Scientist: The target is a carboxymuconolactone decarboxylase-like domain-containing protein.

Target sequence: MPSISHFRTPELARLPKTARRVLDRRAARLGFYPNFFLTFALRPLHLARWAAHYDELMLGRSELSALDRELIAVVVSRVNGCAYCLTTHGARLRVLSGDAAWGDSVARDFRRAGLDGRTRGMLEFAVKLTRRPESVSGKDLTRLRRHGFSEDGCWDILETAAMFNFTNRVATGSGVRPNFQYHRMGRGKTSRP

Starting minibinder: MKKKKTDAEKEAIVNKIVAKYVKRGYTDNEVYLVLYDIKTDKLDIDSEDELDELVKEGLKKAR

Predicted complex (target, then binder):
């Protein structure tokens, strides 16, 4: 039986109730258990707390749309070369946008995907924070403000990019394998113009 | 014309190819990253030999 990572996979039946509930809720939404969650369940209380924070960050109230936040996820994952996170968030980008070709173009190279200046500015900050965090300064935040982001919006951009730097490293470091189902998400029907 | 493979059959082919290149010294992540780009370009590759050749080429370009 193929392993899903370099680490043992905890048995669902033996997980604490809090961690099991997190996994079951994800599976109900997706139709399968995400391998990242199964792997992270090695530390069930860490999984539960991370998932709660992740959900608030990615789905909670923000001036960033859910699409904006998935764009950050995809772009950071491309920069860090995280195959798992690129696969999962590329899939979510296709689903949220309803445009698989556009989602694929962003995942390949967001600078050539026809994004507007505000969105591109957000993603360029996420790239800079990922590649050269030591060079980030108040000037970068001023530039985000000039793109129309409030101080709260700048914080959400910052924290979202940092979250995906965390998850990219956990996924890559654990060797977690992408679930095959992600490849088809957002592609189930013929393309639309 | 050959019958299209199921998702389970396609997954088994992917797993076999990943194991092959990991045994040759690539990381899982390197192989899956190449596979991601192949699948976004060519969504329904059913041939193990064709997929293997594309992965081999992709890994050479990445290194």
């Amino acid at each position: 039986m193929p392993s899903i990572s370099h680490f043992r996979t905890p048995e669902l039946a033996r997980l604490p109730k809090t961690a099991r509930r997190v996994l079951d809720r994800r599976a109900a939404r997706l139709g399968f258990y995400p391998n990242f969650f199964l792997t992270f369940a090695l530390r069930p209380l860490h999984l539960a707390r991370w998932a709660a924070h992740y959900d608030e960050l990615m789905l909670g109230r923000s001036e960033l749309s859910a699409l904006d936040r998935e764009l950050i996820a995809v772009v950071v994952s491309r920069v860090n070369g995280c195959a798992y996170c690129l696969t999962t968030h590329g899939a979510r980008l296709r689903v949220l946008s309803g445009d698989a070709a556009w989602g694929d173009s962003v995942a390949r190279d967001f600078r050539r995907a026809g994004l507007d200046g505000r969105t591109r500015g957000m993603l360029e900050f996420a790239v800079k924070l990922t590649r050269r965090p030591e060079s980030v300064s108040g000037k970068d935040l001023t530039r985000l403000r000039r793109h129309g982001f409030s101080e709260d919006g700048c914080w959400d951009i910052l924290e979202t990019a940092a979250m995906f730097n965390f998850t990219n490293r956990v996924a890559t470091g654990s060797g977690v394998r992408p679930n095959f189902q992600y490849h088809r998400m957002g592609r189930g029907k013929t393309s639309r113009p | 014309m050959k019958k299209k493979k199921t998702d389970a059959e396609k997954e088994a082919i992917v797993n076999k190819i990943v194991a092959k290149y990991v045994k040759r010294g690539y990381t899982d992540n390197e192989v899956y990253l190449v596979l991601y780009d192949i699948k976004t370009d060519k969504l329904d590759i059913d041939s193990e030999d064709e997929l293997d050749e594309l992965v081999k080429e992709g890994l050479k370009k990445a290194r």

All structures and binding effects discussed here are predicted by computation, not measured.

What does D41E do to the binder?

Colleague: Predicted binding is essentially unchanged, so the starting design remains the incumbent, our best so far. D41, on helix 2, forms a salt bridge with the target's R108, while the longer glutamate finds no steady partner. That bridge seems dispensable here.

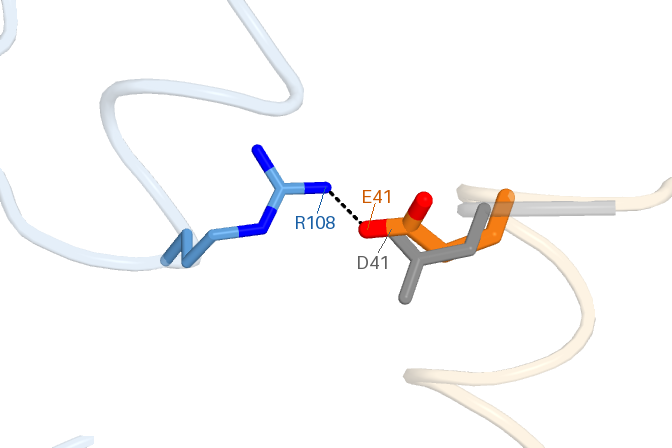
D41E beside the target's R108, with the old side chain gray, the new one orange and target residues blue. Here and below, any dashes link polar atoms that lie close in one sampled model; the description keeps to bonds found in a majority of the models.

Scientist: And its neighbor, with T40A?

Colleague: The modelled interface improves, making this variant the incumbent. Alanine rests against the target's D104, as threonine did. Meanwhile, the binder's Y36 gains a hydrogen bond to target R94, and its loop residue L43 reaches target H183 and R184. The smaller side chain may let the helix settle better.

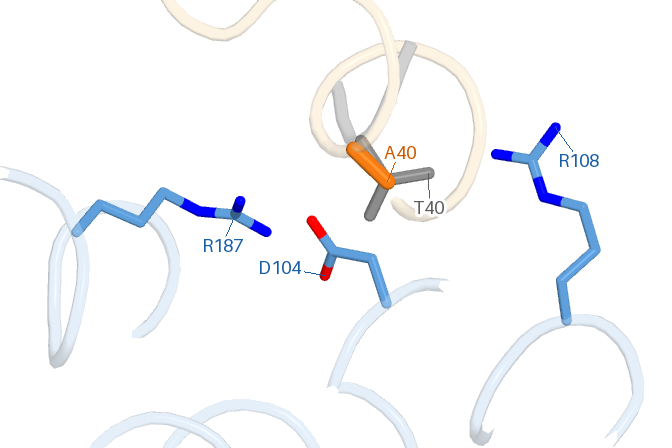
T40A with target residues D104, R108 and R187.

Scientist: What about Y36F+D37A, also on helix 2?

Colleague: This variant is predicted to bind far more weakly. Phenylalanine keeps tyrosine's contacts with target L86, T87 and A107 but lacks the hydroxyl that bonded to R94. Alanine gives up D37's salt bridge to target R78, and the binder's L43 leaves target R184. This pair alone cannot tell us which loss matters more.

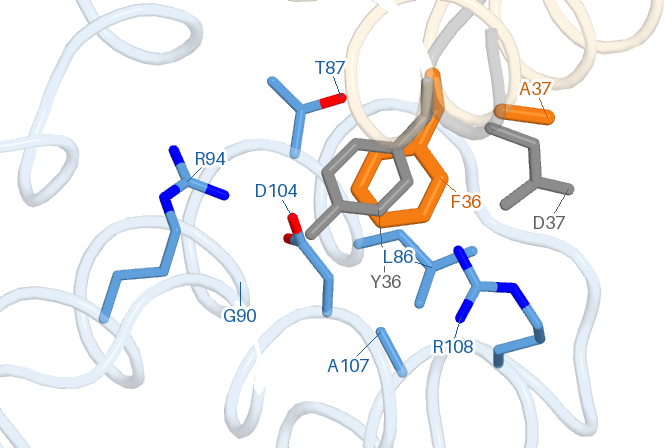
Y36F+D37A with target residues including L86, T87, R94 and A107.

Scientist: How does D28E+D37G+D41A fare?

Colleague: The modelled interaction gets much weaker. E28, on helix 2, preserves aspartate's salt bridge to target R177, but the bridges to R78 and R108 disappear, along with the contacts gained through T40A. Glycine may also destabilize the helix.

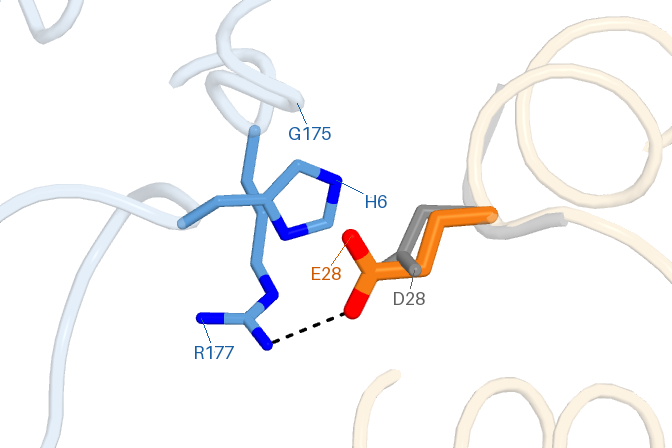
D28E with target residues H6, G175 and R177.

Scientist: Suppose we take L33I+D41E+L43W?

Colleague: The modelled interface deteriorates. On helix 2, I33 touches target G81 and A83 as leucine did, and E41 holds the R108 bridge this time. Tryptophan keeps L43's contacts with target R184 and R187 but loses H183. The binder's Y36 and D44 also lose their links to R94 and R184, respectively. The bulky ring might fit the loop poorly, though it isn't tested alone.

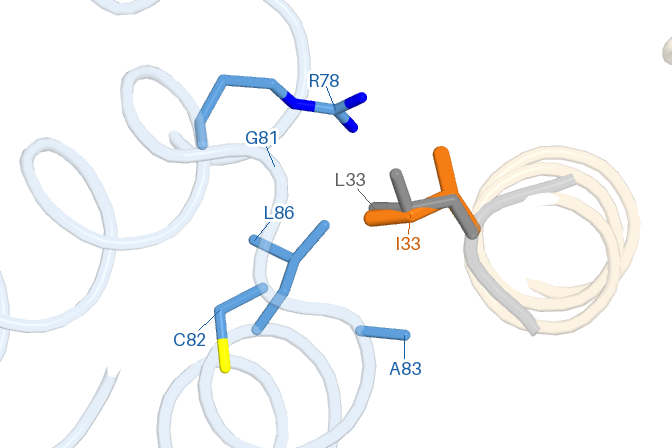
L33I with target residues including G81, A83 and L86.

Scientist: What happens with D37A by itself?

Colleague: It is computed to be strongly unfavorable. The salt bridge to target R78 goes, and so do the contacts that the binder's Y36 and L43 gained with T40A. This suggests that D37 anchors the helix, and its loss could account for both earlier variants that removed it.

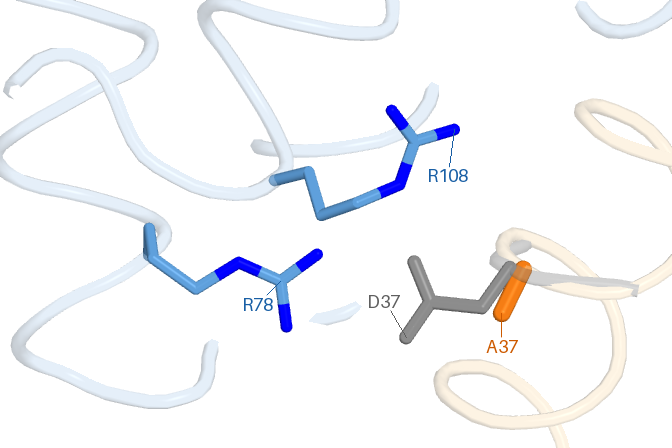
D37A with target residues R78 and R108.

Scientist: And D7N+D28R?

Colleague: The pair is predicted to improve binding and becomes the incumbent, alongside T40A. On helix 1, N7 only grazes target F180 and R184, where aspartate had a firm contact and a salt bridge. R28 gives up the R177 bridge but hydrogen-bonds to the target's backbone at S3, I4 and G175, and to the S3 side chain. The binder's N15 also meets target P2. Arginine's reach and hydrogen-bond donors may outweigh the lost bridges, but the two substitutions share the credit.

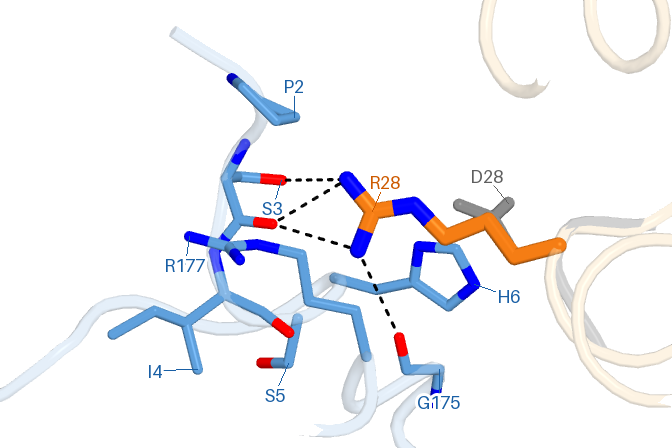
D28R with target residues including S3, I4, G175 and R177.

Scientist: What comes of K10M+K39F+L43P?

Colleague: This variant is predicted to bind more tightly, so all three substitutions carry forward in the new incumbent. On helix 1, methionine keeps lysine's contact with target F180 without placing a positive charge near R184. On helix 2, F39 adds F180 to the H183 contact that lysine made. P43 retains only target R187.

The binder's K5 gains a backbone hydrogen bond to R184 and its N7 settles against F180 and Q181, although contacts with target P2 and S3 are lost. Nonpolar packing around F180 and less repulsion are plausible reasons, with no single substitution isolated.

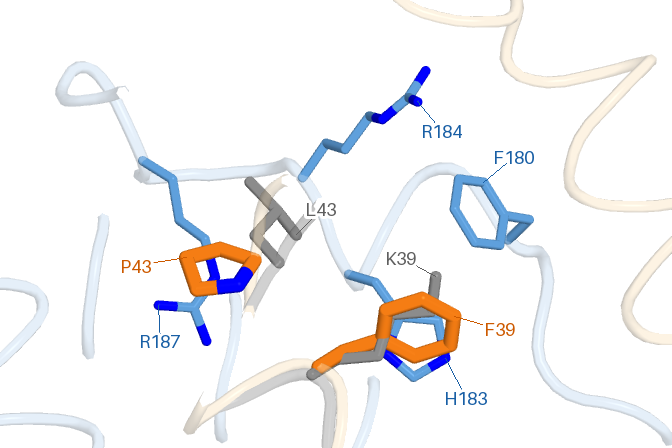
L43P and K39F with target residues F180, H183, R184 and R187.

Scientist: How about L33E?

Colleague: It is predicted to impair binding. Glutamate gains a salt bridge to target R78 and still touches G81, but loses leucine's contact with A83. The bridge probably cannot repay the cost of putting a charge into a snug, nonpolar spot.

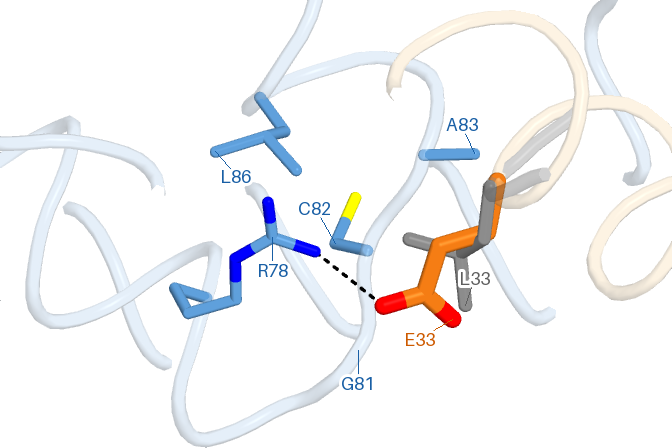
L33E with target residues including R78, G81 and A83.

Scientist: What does E11Q+Y36F give?

Colleague: The modelled interaction is about as strong, and the incumbent stays. Q11, on helix 1, keeps glutamate's contact with target F180 and adds a hydrogen bond to its backbone, while the binder's R28 and Y32 lose interactions with target R177. F36 covers L86, T87 and A107 as before. Tyrosine no longer bonds to R94 in the incumbent, so its hydroxyl appears expendable.

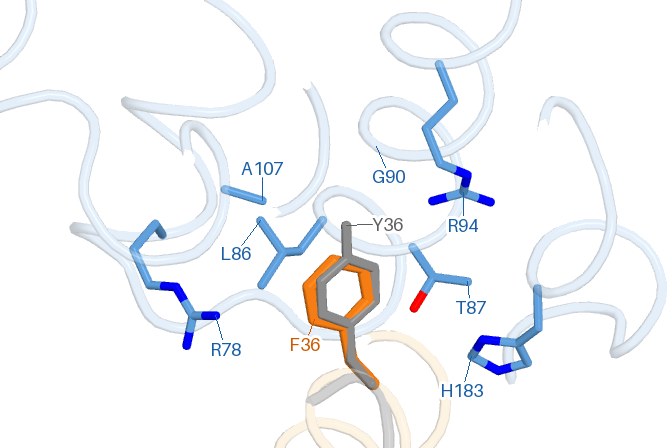
Y36F with target residues including L86, T87, R94 and A107.

Scientist: And K2M+Y36V?

Colleague: Together they are computed to be neutral. Neither residue at position 2, in the binder's opening loop, holds a steady contact. Valine keeps only target L86 of tyrosine's partners, while the binder's D37 picks up R108. The contacts don't clearly explain why losing the ring costs so little.

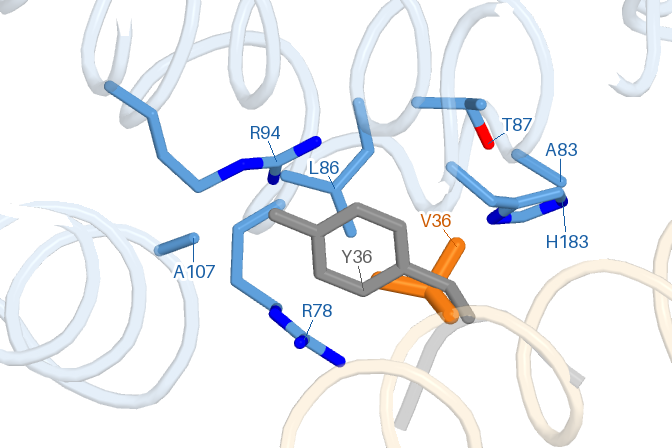
Y36V with target residues including L86, T87 and A107.

Scientist: What about K2R+E11Y+N15Q?

Colleague: Predicted binding stays level. R2 finds no partner either. Y11 still lies against target F180 and adds a hydrogen bond to target N35, and Q15, on helix 1, rests on R177, which asparagine only brushed. The binder's A40 loses target D104, and the added contacts bring no net gain.

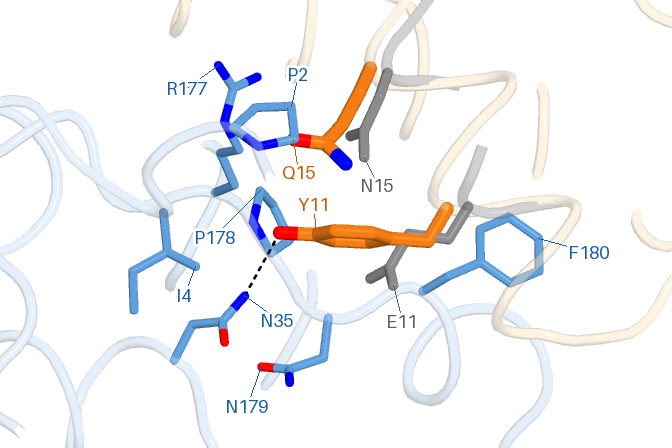
E11Y and N15Q with target residues including N35, R177 and F180.

Scientist: How does Y36I+D37Y do?

Colleague: The modelled interface holds steady, with no change of incumbent. Isoleucine keeps target L86 and T87 and trades A107 for A83. Y37 replaces the R78 salt bridge with a hydrogen bond and also leans on R108. Unlike alanine or glycine, tyrosine still engages R78, which suggests that this link matters more than the negative charge.

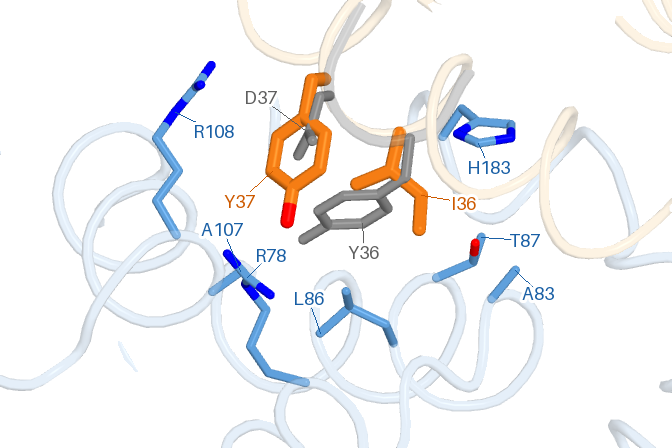
Y36I+D37Y with target residues including R78, A83, L86, T87 and R108.

Scientist: And E11L?

Colleague: It makes no appreciable difference to predicted binding. Leucine touches target F180, just as glutamate, glutamine and tyrosine do. The position seems to accept varied chemistry.

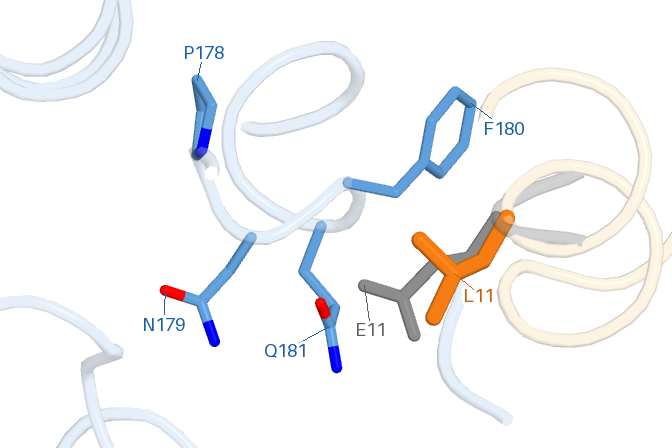
E11L with target residues P178, N179, F180 and Q181.

Scientist: What is the effect of R28Y+A40D?

Colleague: The modelled interaction gets weaker. Y28 touches target H6 and hydrogen-bonds to R177, removing a like-charge pairing, but loses arginine's bond to the G175 backbone. D40 gains a salt bridge to target R108 at the price of crowding the negative D104. The binder's D41 loses its own R108 bridge, and its Y32 loses a hydrogen bond to R177. Either substitution could be responsible.

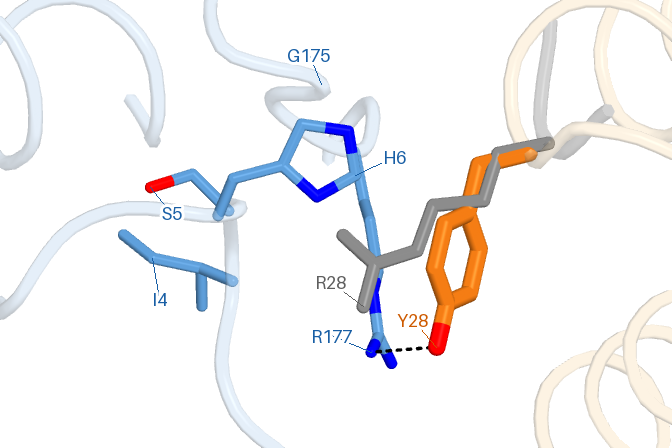
R28Y with target residues including H6, G175 and R177.

Scientist: Which design is best overall?

Colleague: The incumbent carrying D7N+K10M+D28R+K39F+T40A+L43P. It is predicted to bind far more tightly than the start, and its interface is modelled with confidence.

Final sequence: MKKKKTNAEMEAIVNKIVAKYVKRGYTRNEVYLVLYDIFADKPDIDSEDELDELVKEGLKKAR

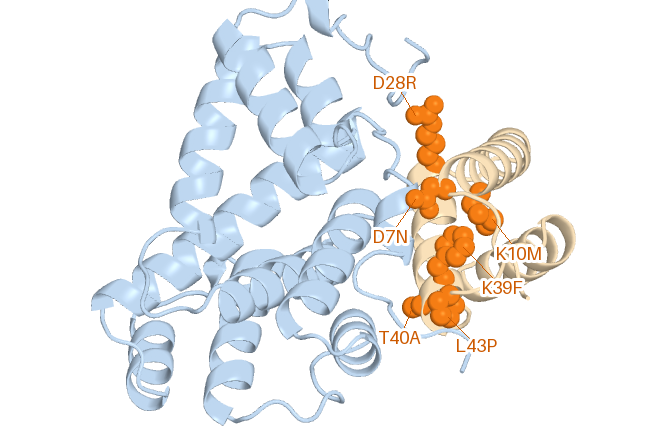
The final complex, with the target pale blue, the binder pale orange and side chains that differ from the start as orange spheres.

Scientist: So what does this target want from a binder?

Colleague: The predictions favor an interface carried mainly by helix 2. Binder position 37 needs a side chain that engages target R78, such as aspartate or, alongside I36, tyrosine. Leucine suits position 33 against target G81 and A83, position 36 accepts several hydrophobic residues against L86, and small, uncharged alanine suits position 40 beside D104. In the best design, the binder's N29 bonds to the G81 and A83 backbone and its Y32 covers R177 and P178, though neither is varied.

The predictions also favor nonpolar M10 and F39 around target F180, and R28 reaching the G175 backbone, with the caveat that each arrives with other substitutions. Binder positions 2 and 11 look permissive. Avoid alanine or glycine at 37, glutamate at 33 and probably an acid at 40. This target offers many arginines, but an extra salt bridge does not by itself improve predicted binding.